Biochemist: The target is an actinomycete DivIVA domain-containing protein: MAAEHSAARFPVPRIPRSPEGAQGYDVAEVDAFLARVREALEGPGPSPLEGRAPLLSTHVRATVFSGARGGYRPEAVDEVLDTAEDALAAAEREQVLCLRGPEAWQQHVEALTVLLRGRIERPRAQRFRHPRRSRAQGYSAAHVDVLCERLGARLTDSGPLDPAELRGAVFPPAHGERSYEEQQVDAFLDRAVQLLLALR

The starting nanobody is: QVQLQESGGGLVQAGGSLRLSCAASGNIFRLPQMGWYRQAPGKEREFVAAINDLLIAYYADSVKGRFTISRDNAKNTVYLQMNSLKPEDTAVYYCASIDYDYWGQGTQVTVSS

Where do they meet?

Structural biologist: On a largely helical surface, where the target's hydrophobic Leu56, Val96, Leu115 and Phe188 lie among charged residues such as Arg100, Asp190 and Arg191. All structures and outcomes here are computed predictions, not measurements. Numbering is sequential along each chain, and mutations are always in the nanobody.

Biochemist: What about arginine 30 to histidine in CDR1, with leucine 54 to isoleucine in CDR2?

Structural biologist: That variant ranks lower than the start. Arg30 only grazes the target, while Leu54 rests against the target's Val96, Trp105 and His108. The variant has no reliable pose, and this pair alone cannot show which mutation matters.

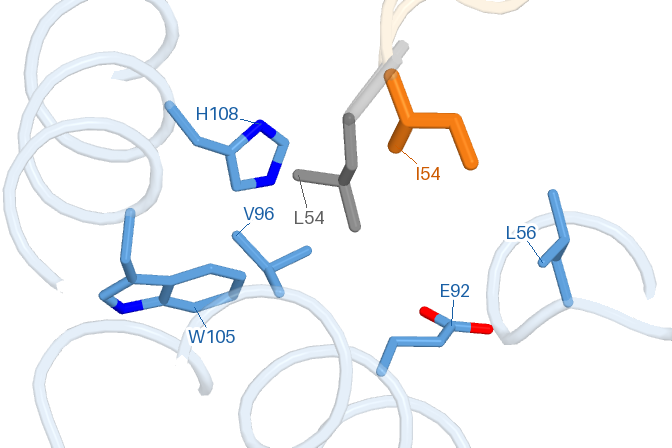
Leucine 54 to isoleucine near the target's Val96, Trp105 and His108, with the old side chain gray, the new orange and target residues blue. In every panel, a dashed line is a polar contact in that particular model; the text goes by what most predictions agree on, which may be fewer bonds.

Biochemist: And phenylalanine 29 to glutamate, with arginine 30 to lysine?

Structural biologist: Predicted affinity decreases. Phe29, in CDR1, lies against the target's Leu115, Arg119, Ala187 and Phe188. The variant cannot be placed with confidence, but a carboxylate plausibly suits that largely nonpolar patch poorly. Lysine may contribute too.

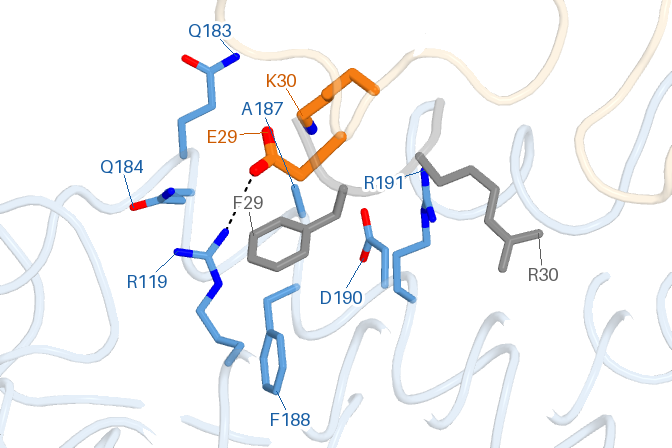
Phenylalanine 29 to glutamate and arginine 30 to lysine, with the target's Arg119, Ala187 and Phe188.

Biochemist: Isoleucine 56 to serine, in CDR2?

Structural biologist: It is predicted to boost binding greatly, and becomes the working design. Isoleucine packs against the target's Gln95, Leu99 and Arg100, whereas serine hydrogen-bonds to Arg100. The nanobody's Ile28, Gln33 and Asn52 also gain packing, so a small polar residue may let the loops settle closer.

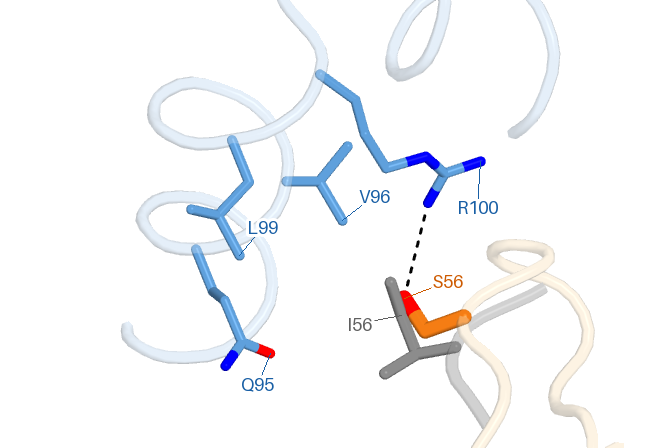
Isoleucine 56 to serine, with the target's Gln95, Leu99 and Arg100.

Biochemist: What does leucine 54 to isoleucine do by itself?

Structural biologist: Predicted affinity is essentially unchanged, so Leu54 stays. Both isomers touch the target's Val96, Trp105 and His108 and keep a backbone hydrogen bond to Arg100. This patch seems to accept either branching pattern.

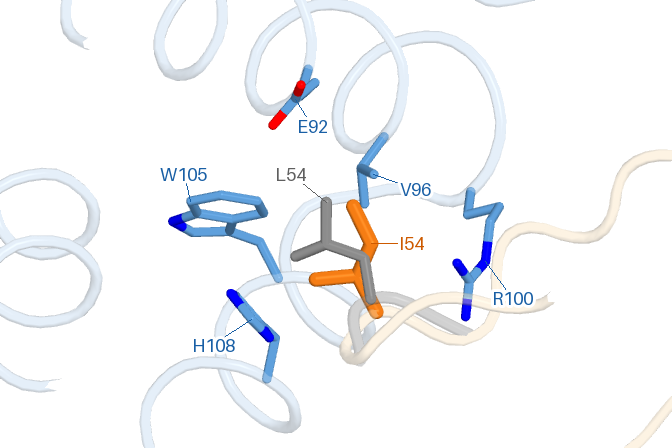
Leucine 54 to isoleucine, with the target's Val96, Arg100, Trp105 and His108.

Biochemist: Proline 32 to valine in CDR1, plus tyrosine 58 to serine in CDR2?

Structural biologist: That is expected to reduce affinity sharply. In the working design, Pro32 meets the target's Thr58 and Tyr58 its Pro54. No dependable pose emerges. Aromatic rings pack well on proline, and serine offers little replacement surface, though valine could share the blame.

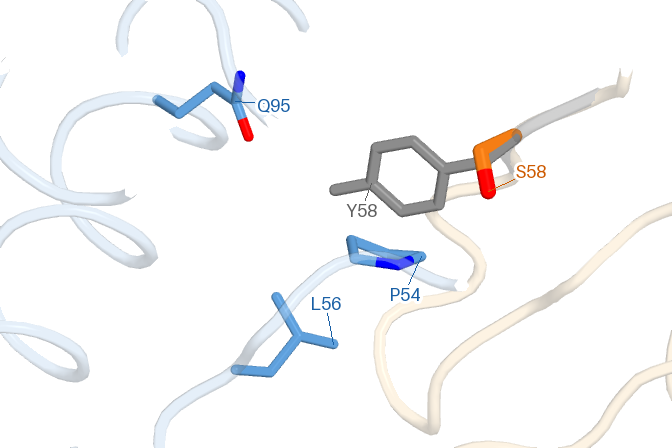
Tyrosine 58 to serine near the target's Pro54, Leu56 and Gln95, with the variant laid onto the earlier design's pose.

Biochemist: Arginine 30 to histidine alone?

Structural biologist: It is predicted to bind worse. Arg30 here touches the target's Ala187, while histidine turns to Leu115. The nanobody's Ile28 loses Leu115, and its Gln33 loses packing and a hydrogen bond with the target's Pro54. The ring may displace its neighbors.

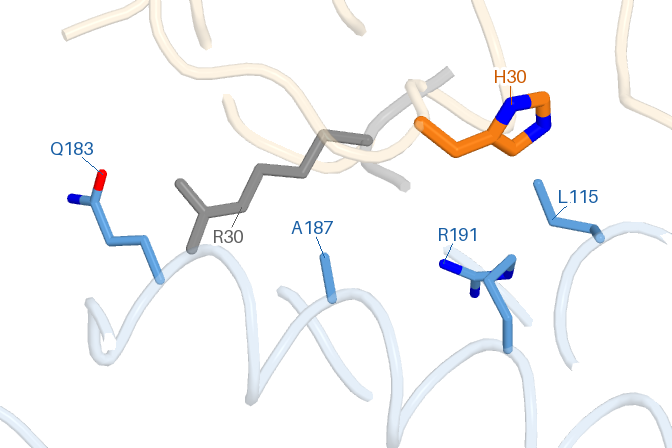
Arginine 30 to histidine, with the target's Leu115, Ala187 and Arg191.

Biochemist: How about proline 32 to threonine, with alanine 57 to proline in CDR2?

Structural biologist: The pair ranks higher, and both mutations enter the working design. Position 32 moves from the target's Thr58 to Arg191, while position 57 has no steady contact before or after. The pose shifts: the nanobody's Asn27 gains a hydrogen bond to the target's Arg119, and Phe29 loses its packing on Leu115 and Arg119. Moving proline between loops may alter their shapes, but neither mutation can be credited alone.

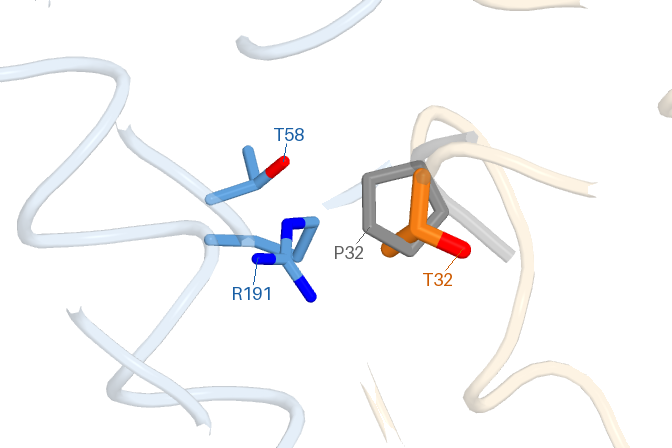
Proline 32 to threonine, with the target's Thr58 and Arg191.

Biochemist: Isoleucine 28 to threonine in CDR1, with leucine 54 to methionine?

Structural biologist: They rank about level with the working design, which stands. Thr28 keeps the target's Ala187 but gives up Gln183 and Gln184. Met54 trades the target's Val96 for Trp105, retaining Glu92, His108 and the backbone bond to Arg100. Position 54 again appears tolerant of a similar hydrophobic residue, although the effects could offset each other.

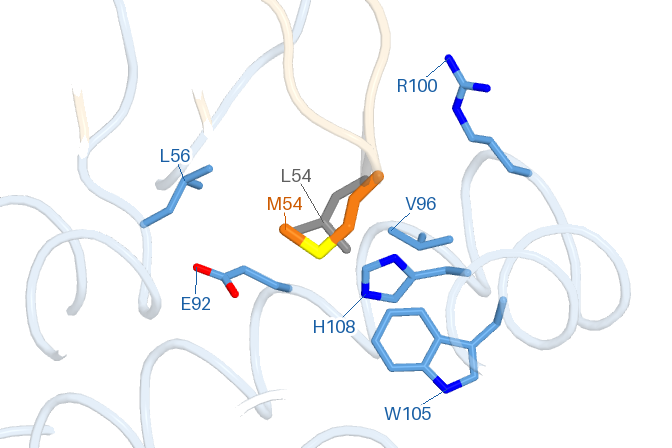
Leucine 54 to methionine, with the target's Glu92, Val96, Trp105 and His108.

Biochemist: Arginine 30 to valine?

Structural biologist: This is expected to enhance affinity, and Val30 joins the working design. Arginine now packs on the target's Leu115; valine only brushes Ala187 and Arg191. The nanobody's Phe29 regains Leu115, and its Asn27 swaps a hydrogen bond to the target's Arg119 for one to the Gln183 backbone. A compact residue may help by leaving room for its neighbors, which would also fit the histidine result.

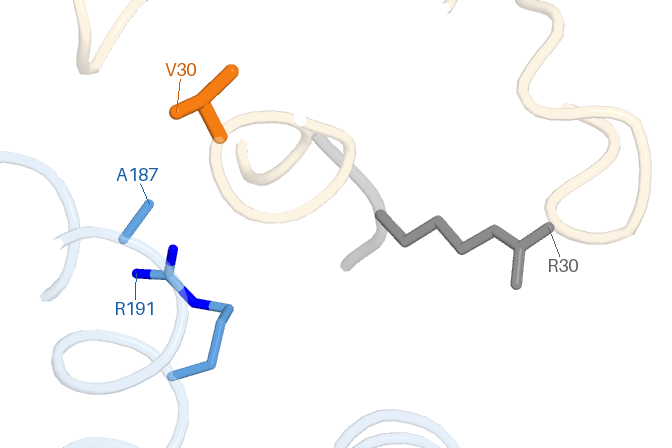
Arginine 30 to valine near the target's Ala187 and Arg191, with the old binder laid onto the new pose.

Biochemist: Threonine 32 to aspartate, with aspartate 99 to glutamate in CDR3?

Structural biologist: The variant ranks lower, so neither is kept. Asp32 retains the target's Thr58 and Arg191 and adds a hydrogen bond to Thr58. Glu99, like aspartate, bonds to Thr58 and packs on His59. The nanobody's Gln33 loses packing on the target's Pro54, but the contacts offer no clear explanation.

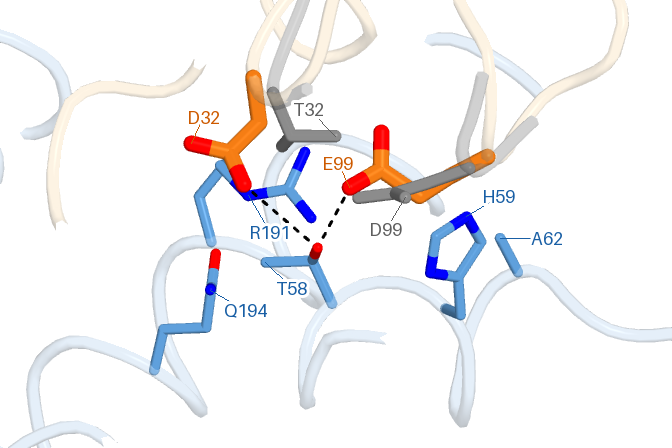
Threonine 32 to aspartate and aspartate 99 to glutamate, with the target's Thr58, His59 and Arg191.

Biochemist: Glycine 26 to asparagine and phenylalanine 29 to aspartate, both in CDR1?

Structural biologist: Predicted affinity decreases steeply. Asn26 forms a hydrogen bond to the target's Arg129, which glycine scarcely reaches. But where Phe29 spans the target's Leu115, Arg119, Gln184, Ala187, Phe188 and Arg191, aspartate keeps only Leu115. Losing the ring is the likelier cause, in line with the glutamate variant, though neither isolates it.

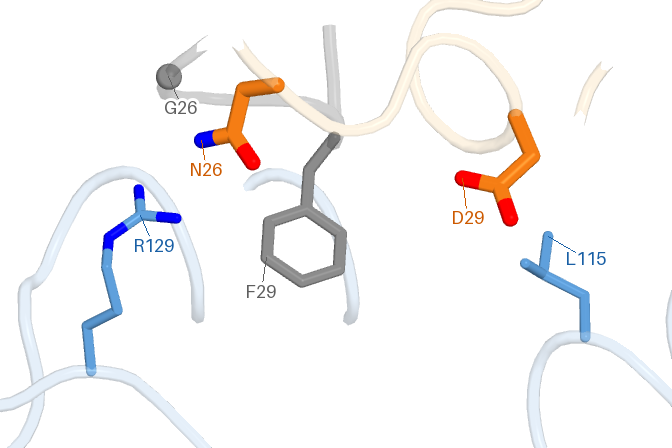
Glycine 26 to asparagine and phenylalanine 29 to aspartate near the target's Leu115 and Arg129, with the old binder laid onto the new pose.

Biochemist: Tyrosine 58 to leucine, with aspartate 99 to lysine?

Structural biologist: Together they are predicted to diminish binding greatly, and the pose becomes uncertain. Tyr58 lies against the target's Pro46 and Pro54, and Asp99 against its Thr58 and His59. Leucine removes the flat ring, while lysine reverses the charge and cannot accept a hydrogen bond as aspartate does. Either could be responsible.

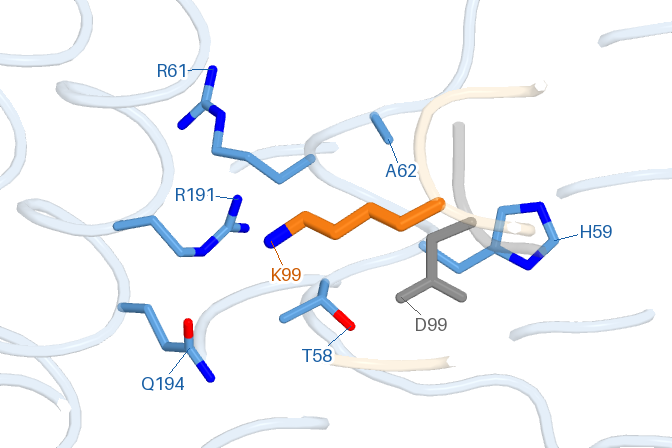
Aspartate 99 to lysine near the target's Thr58, His59 and Arg61, with the variant laid onto the earlier design's pose.

Biochemist: Aspartate 53 to tyrosine, in CDR2?

Structural biologist: It ranks far lower and yields no trustworthy pose. Asp53 forms a salt bridge with the target's Arg191 in the starting design, but now only skims Arg100 and His108, so lost contacts explain little. The ring may not fit, or the negative charge may matter near those residues.

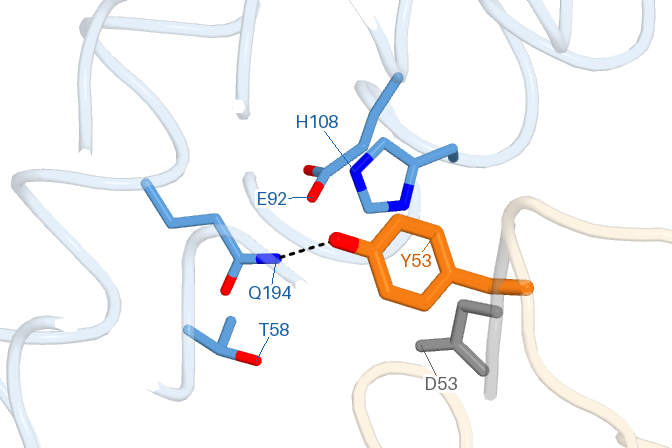
Aspartate 53 to tyrosine, with the target's Thr58, Glu92, His108 and Gln194.

Biochemist: Threonine 32 to tyrosine?

Structural biologist: That is predicted to bind worse. Tyrosine keeps the target's Thr58 and Arg191, reaches His108 and hydrogen-bonds to Gln194. The contacts do not explain the drop; accommodating the ring may cost more than they return.

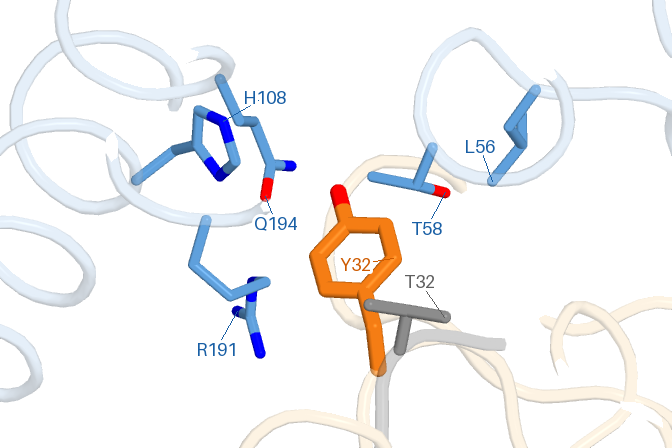
Threonine 32 to tyrosine, with the target's Thr58, His108, Arg191 and Gln194.

Biochemist: Aspartate 99 to tyrosine?

Structural biologist: Predicted affinity decreases. Tyrosine keeps the target's His59 and reaches Arg36, Ala53, Pro54 and Leu55, but gives up aspartate's hydrogen bond to Thr58. A short carboxylate may fit best here, consistent with the glutamate and lysine variants.

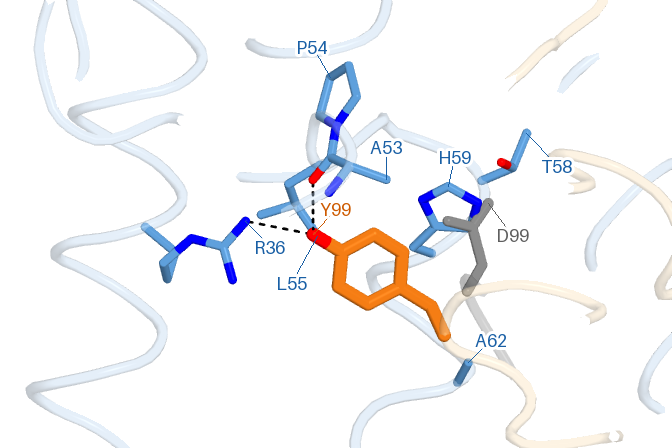
Aspartate 99 to tyrosine, with the target's Arg36, Pro54, Thr58 and His59.

Biochemist: Which design comes out best overall?

Structural biologist: The one combining arginine 30 to valine, proline 32 to threonine, isoleucine 56 to serine and alanine 57 to proline. It ranks far higher than the start, with a confidently predicted interface.

Its sequence is: QVQLQESGGGLVQAGGSLRLSCAASGNIFVLTQMGWYRQAPGKEREFVAAINDLLSPYYADSVKGRFTISRDNAKNTVYLQMNSLKPEDTAVYYCASIDYDYWGQGTQVTVSS

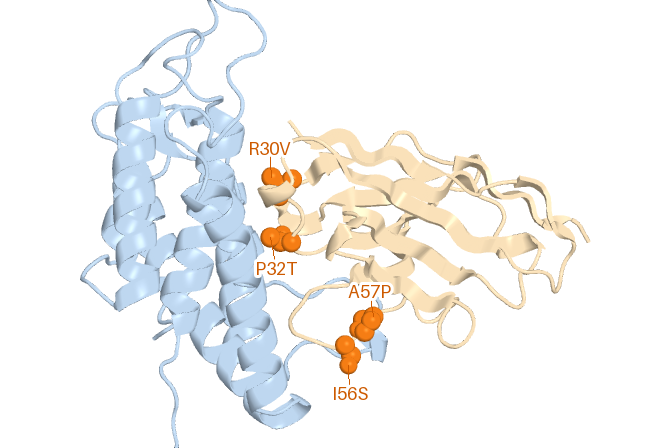
The final complex, target pale blue and nanobody pale orange, with side chains that differ from the start as orange spheres.

Biochemist: What does this target want from a binder?

Structural biologist: The predictions favor an aromatic residue at nanobody position 29 against the target's Leu115, Ala187 and Phe188, and another at 58 against its Pro46 and Pro54, though both were changed only in pairs. Position 54 suits a medium hydrophobic side chain near the target's Val96 and His108, and 99 an aspartate beside its Thr58 and His59. The nanobody's Gln33, Phe47 and Tyr100 also carry the interface, but are never varied.

Smaller residues fare well elsewhere: valine at 30, serine at 56, and threonine at 32 together with proline at 57. The predictions disfavor histidine at 30, tyrosine at 32, 53 or 99, and probably acids at 29. Extra contacts alone do not ensure better predicted binding.